Client: The target is the DUF771 domain-containing protein from Limosilactobacillus fermentum.

Target sequence: MMNKHKKHGGNEVLIELSESDYRRIAAELQPYLGQQPGVGWLRLADARPGLFANKSPTWIRTFIFDEFPEINIESGSEEAWVMNAHGKGKATQVYVPRARKWLDDHFDEIDWDAKL

Starting minibinder: SEEEREWYRGNLRYLAQILQRAFRRFKKGKPLTITGSESFLQMMKRILAKIPSKSLQKFFKALRKKAKKKKKQ

Computed backbone of the complex, before any changes:
Amino acid sequence: MMNKHKKHGGNEVLIELSESDYRRIAAELQPYLGQQPGVGWLRLADARPGLFANKSPTWIRTFIFDEFPEINIESGSEEAWVMNAHGKGKATQVYVPRARKWLDDHFDEIDWDAKL
Amino acid sequence: SEEEREWYRGNLRYLAQILQRAFRRFKKGKPLTITGSESFLQMMKRILAKIPSKSLQKFFKALRKKAKKKKKQ
Repeated sequence: MMNKHKKHGGNEVLIELSESDYRRIAAELQPYLGQQPGVGWLRLADARPGLFANKSPTWIRTFIFDEFPEINIESGSEEAWVMNAHGKGKATQVYVPRARKWLDDHFDEIDWDAKL
Repeated sequence: SEEEREWYRGNLRYLAQILQRAFRRFKKGKPLTITGSESFLQMMKRILAKIPSKSLQKFFKALRKKAKKKKKQ
């Protein structure tokens, strides 16, 4: 049927940096390295009760994050609200104000009764 | 707004994570590279244009020119 979500894996671009370019960017981004979630950001575990009806992380990734790639920051969409959607060594985080609006707008597109 | 600003700060943290990973690979002898979708790179350009840093803006303008072969028409 009609389906908006697409995999973006085949569209990746690789960009090589010189060391001087890297040093320049790293200096500007130093204050943002690591640590705590910013204002309005929650780790996935903390977002489960208020945003996801307490579904498990696996459920959320399977039936929401994987189905709607545009919500992931790396998609580049202005609708994005998920960072590190699969966790891979970094904590999954969600930006609550956008997540709440997006989930409200797409409530009927999500099968909340789906089983793993 | 404050909400919009906090969302952008989150995106900058994500970019910093990407750069940190690239540097760790570089220290192990790999090329210093960033991988991302074209859409992601365009969004990063928009976000950085709102940050008052000429060095960041100049850098992303250079990336756009190096990616001119990205004309995925």

Consultant: Every structure and binding effect here is a computer prediction, not a measurement.

Client: Might changing the binder with E6Q and L32Y weaken its binding?

Consultant: Yes, it is predicted to be much weaker. In the parent, our best design so far, E6 rests against target V39 and Y95, while L32 pairs backbones with target L17 and touches Y22. The variant has no reliable placement, so I can't separate the two changes.

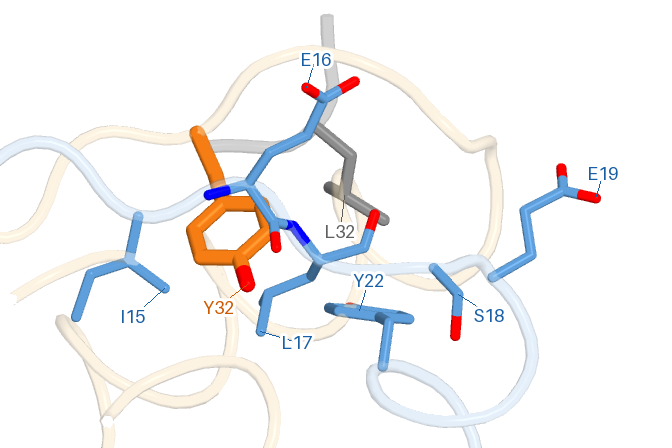
L32Y overlaid on the parent's pose near target L17 and Y22, with the old side chain gray, the new one orange and target residues blue. In every panel, a dashed line is a polar contact in that particular model; the text counts only contacts that most of the models share.

Client: Quick sanity check on I34K: gain, loss, or wash?

Consultant: A predicted loss. Binder I34 pairs its backbone with target I15 and leans on L17. With lysine, no convincing complex forms, probably because a charge suits that greasy patch poorly.

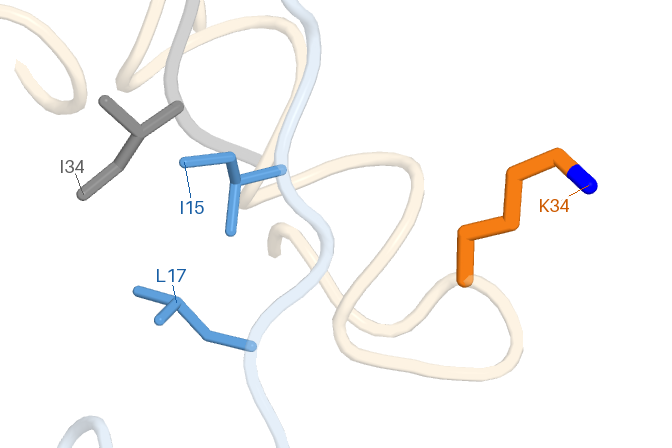
I34K overlaid on the parent's pose beside target I15 and L17.

Client: Pick the word for E6Y, L12N and L63Y together: stronger or weaker?

Consultant: Much weaker, by prediction. Besides altering position 6, this replaces the leucines touching target L29 and Y32, and target I15. Polar asparagine and bulky tyrosine may fit those spots badly, but the pose is too uncertain to tell.

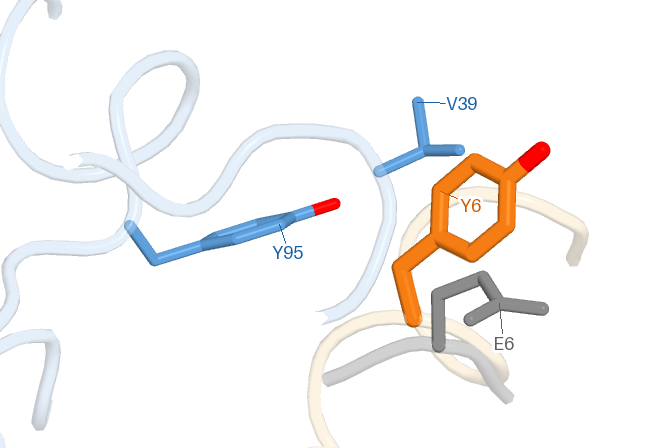
E6Y with target V39 and Y95.

Client: Predict the consequence of L32R and R46V for target engagement.

Consultant: Probably weaker engagement, with no dependable pose. Binder L32 covers target L17 and Y22, and binder R46 forms a salt bridge with target E78. Putting charge on the first site or removing it from the second could each hurt.

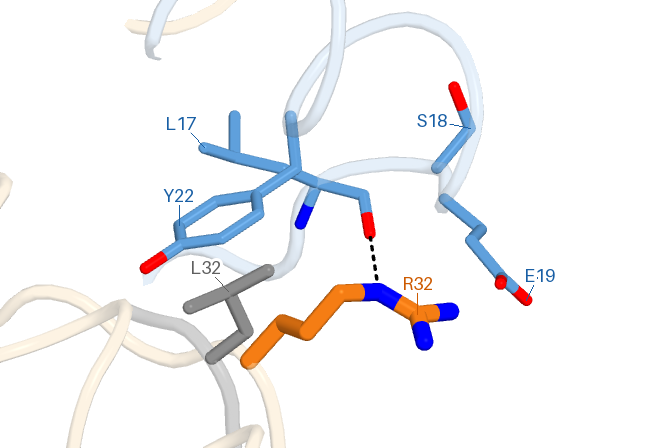
L32R near target L17 and Y22.

Client: R9M with Y14I: keep or toss, binding-wise?

Consultant: Toss; predicted binding worsens greatly. Binder R9 only grazes target Y32, but Y14 lies against target I73, E74 and M83 and hydrogen-bonds to E74. Isoleucine lacks both ring and hydroxyl, making it my suspect, though the variant finds no clear position.

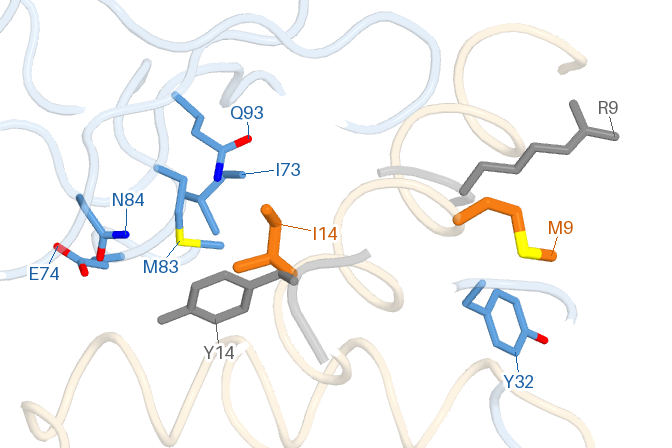
Y14I and R9M with target Y32, I73, E74 and M83.

Client: Gain, loss or no change from P31K?

Consultant: No real change is predicted. Proline and lysine both just brush target E16, with no salt bridge forming, so this loop position seems peripheral. The parent stays.

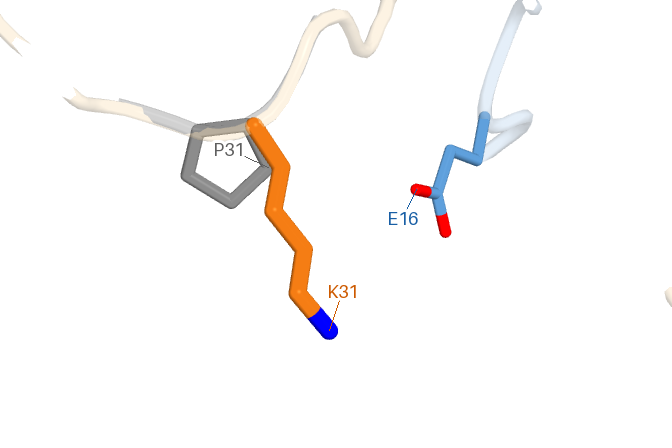
P31K beside target E16.

Client: Could you tell me whether N11V with K54P makes a weaker binder?

Consultant: Not weaker; predicted to be stronger, in fact, so both carry forward. Binder N11 sits against target I73, whereas valine lightly touches W41, I73 and M83, nonpolar neighbors that may prefer it. Binder W7 also gains target W41, and Y14 gains N84. Position 54 makes no lasting contact either way, though proline might steady the start of the third helix. Neither change earns sole credit.

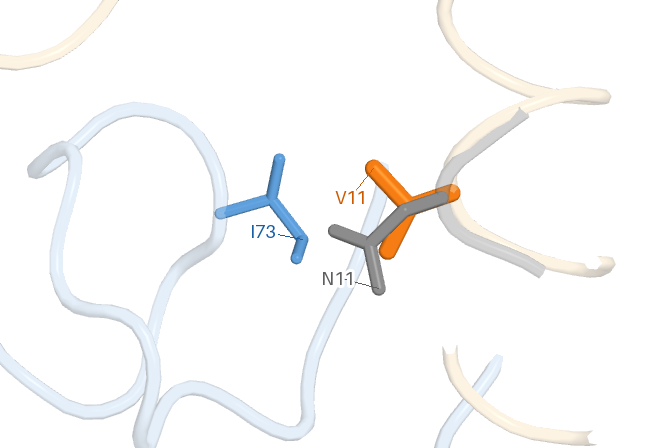
N11V beside target I73.

Client: A quick check on I47A: gain, loss, or wash?

Consultant: A large predicted gain, and this becomes the parent. Neither isoleucine nor alanine holds any steady contact with the target. Elsewhere, binder S39 settles against target G76 and S53 against E28, while W7 leaves E78. A smaller side chain may let the binder's helices sit differently, but the contacts don't really explain the gain.

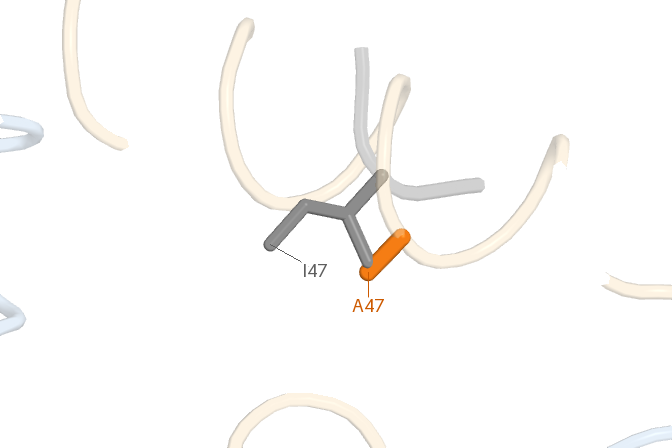
I47A, with no target residue close enough to draw.

Client: Stronger or weaker with E6Q alone?

Consultant: Neither; about equal in the prediction, so the parent stays. Glutamine keeps the contacts with target V39 and Y95 and the backbone hydrogen bond to W41, so the charge seems dispensable. That casts suspicion on L32Y in the first step, although the parent differed then.

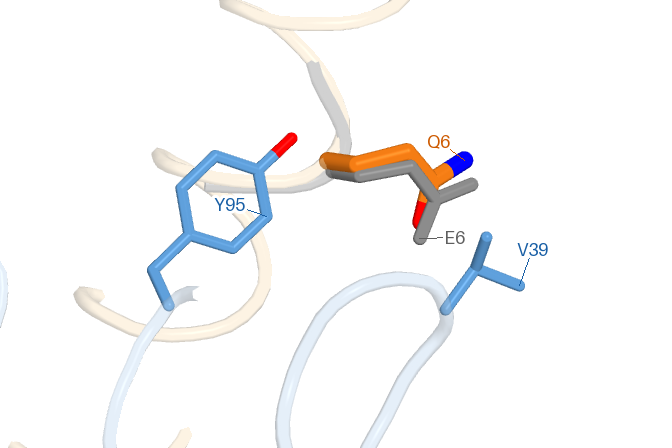
E6Q with target V39 and Y95.

Client: What do you predict for engagement with R13S, G36A and M43L?

Consultant: Probably weaker engagement. Binder S13 trades arginine's packing on target Y32 for a hydrogen bond to its backbone and a contact with P37. Binder A36 keeps the backbone pairing with target V13, and L43 touches target G76 without methionine's reach to I73. No single culprit stands out.

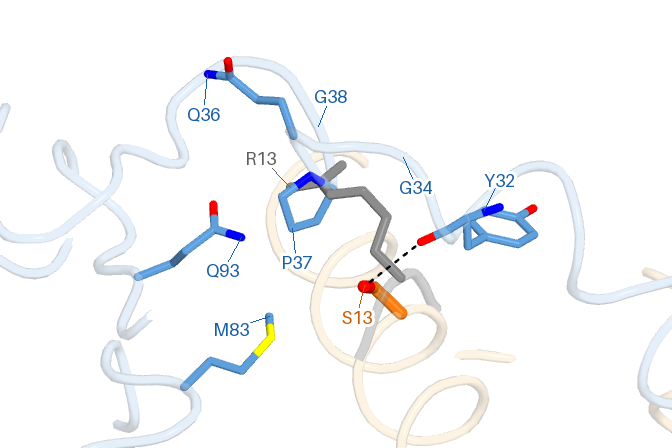
R13S near target Y32 and P37.

Client: V11A, K71A and K72A: keep or toss?

Consultant: Toss; predicted binding falls sharply. Alanine, like valine, only skims target I73, and neither lysine has a stable target contact. Binder L12 loses target L29, and the S39 and S53 contacts gained earlier disappear. Less bulk at 11 or less positive charge might matter, but the cause is unclear.

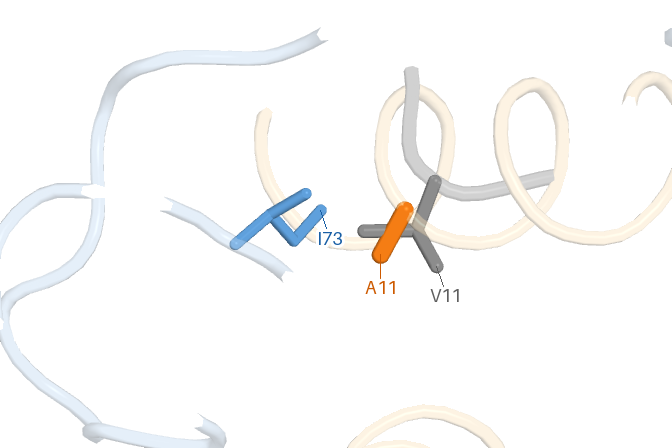
V11A beside target I73.

Client: Gain, loss or no change from L15Y, A16G and L48R?

Consultant: A large predicted loss. All three parent residues touch target L29, with A16 also reaching L33 and L48 reaching I25. Tyrosine and glycine hardly maintain contact, and arginine loses it. Together they seem to dismantle the nonpolar cover over this target helix, and glycine may also loosen the binder's own helix.

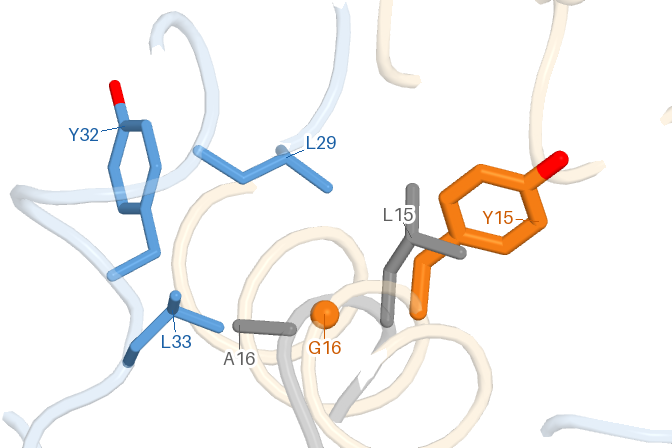
A16G and L15Y with target L29, Y32 and L33.

Client: I wonder whether R13S with I34L weakens the binder.

Consultant: Not weaker, just equivalent as modelled, so neither is kept. Binder S13 touches target Y32 and hydrogen-bonds to its backbone. Binder L34 preserves the pairing with target I15 and the packing on L17. Given the lysine result, position 34 appears to need nonpolar character more than an exact shape.

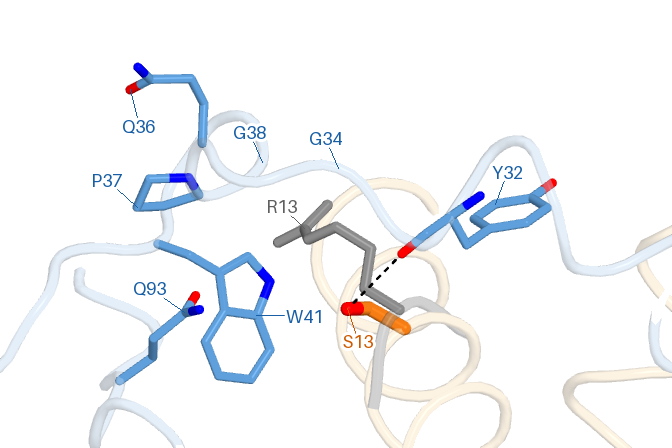
R13S near target Y32, P37 and W41.

Client: Sanity check on E38R with F40Y: gain, loss, or wash?

Consultant: A large predicted loss. Position 38 scarcely reaches target N11 and V13 with either residue. Binder F40 rests on target I73 and E74, while tyrosine retains only E74. The added hydroxyl or the reversed charge could be responsible.

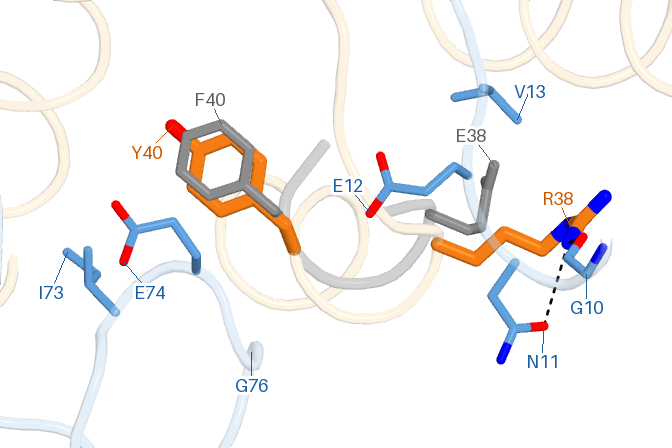
F40Y and E38R with target N11, V13, I73 and E74.

Client: Which word fits F40L with I51L: stronger or weaker?

Consultant: Weaker, the prediction says. Binder L40 keeps target E74 but gives up I73, which binder W7 and V11 pick up. Position 51 shifts from target E28 to Y32, and binder W7 loses its hydrogen bond to target A80. Either change could be the cost.

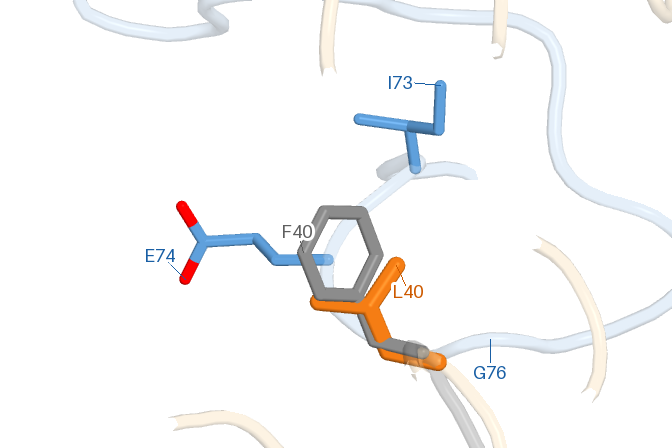
F40L with target I73, E74 and G76.

Client: Predict what G36A, F40L and S53V do to engagement.

Consultant: Probably stronger engagement, and all three carry forward. Binder A36 still pairs with target V13, and L40 again touches only E74 as W7 and V11 take up I73. Binder V53 gives up serine's hydrogen bond to target E28 but packs against both E28 and L29. The other two changes appear in earlier losing combinations, so extra nonpolar contact from valine is a plausible explanation, though no step isolates it.

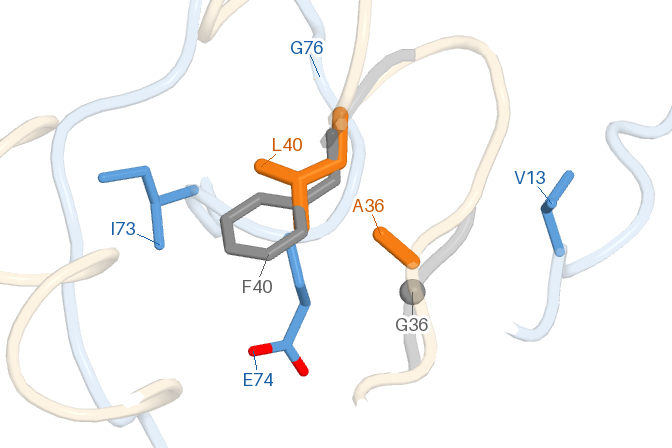
F40L and G36A with target V13, I73 and E74.

Client: Keep or toss F23Y with T33Q?

Consultant: Either; predicted binding is essentially unaffected, and the parent stays. Binder Y23 remains on target Y22 and adds a hydrogen bond to R23, while Q33 touches target L14 and E16 just as threonine does. The new bond may merely replace one with water.

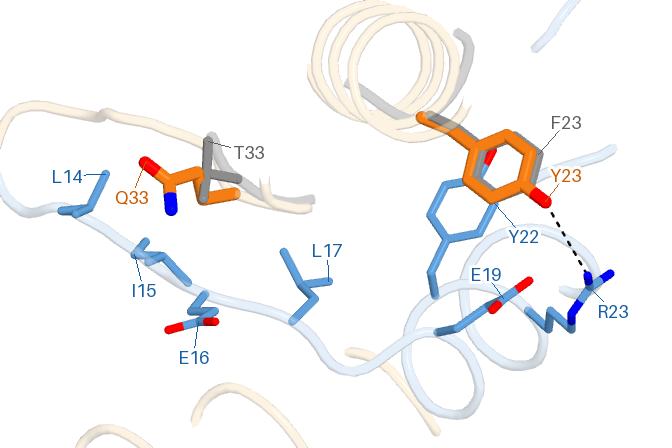
T33Q and F23Y with target L14, E16, Y22 and R23.

Client: Gain, loss or no change from F23Y, S39A and V53R?

Consultant: A predicted loss. Binder Y23 stays on target Y22, but A39 has only a faint hold on target G76. Binder R53 keeps target E28 and trades L29 for packing and a hydrogen bond with Y32. Since F23Y is tolerated in the previous step, I suspect the other two.

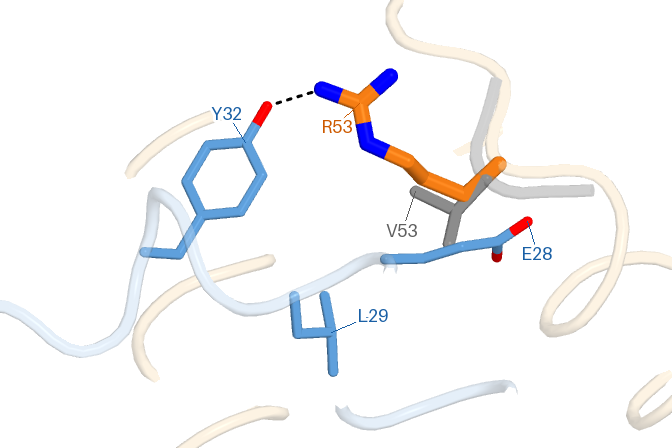
V53R with target E28, L29 and Y32.

Client: Would you tell me whether M43L alone makes a weaker binder?

Consultant: Not weaker, just equivalent by prediction, so it isn't kept. Both side chains rest on target G76. Nearby, binder W7 exchanges target I73 and W81 for E78 and a hydrogen bond to A80, apparently an even trade.

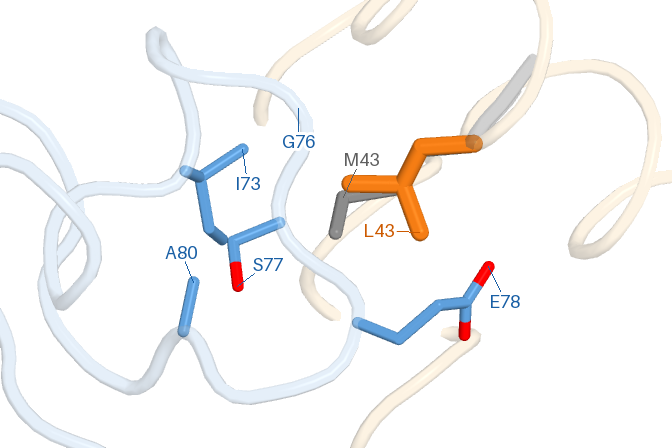
M43L near target I73, G76 and E78.

Client: Which design comes out best?

Consultant: The one carrying N11V, G36A, F40L, I47A, S53V and K54P. It is predicted to bind far better than the start, with a confidently modelled interface.

Final sequence: SEEEREWYRGVLRYLAQILQRAFRRFKKGKPLTITASESLLQMMKRALAKIPVPSLQKFFKALRKKAKKKKKQ

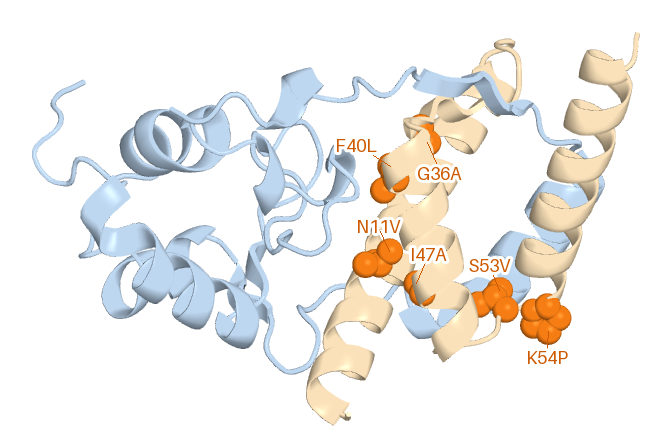
The final complex, target pale blue and binder pale orange, with side chains that differ from the start as orange spheres.

Client: So what does this target want from a binder?

Consultant: The predictions favor backbone pairing from binder positions 32, 34 and 36 to target L17, I15 and V13. Leucine suits 32, and isoleucine or leucine suits 34, with L41, F59 and L63 covering the same strand.

They also favor nonpolar side chains against the target helix bearing Y22, I25 and L29, supplied by binder L15, A16, L19, V53 and L56, with an aromatic ring at 23. Around target I73, the favored arrangement has binder W7 and Y14 with valine at 11, and binder R46 pairs with target E78 nearby. Alanine beats isoleucine at 47, despite making no steady target contact.

Positions 6, 13, 31, 33 and 43 tolerate at least one alternative. The predictions argue against lysine at 34 and, less certainly because those changes come in groups, against arginine at 32, 48 or 53, replacing Y14, or stripping the nonpolar cover from target L29.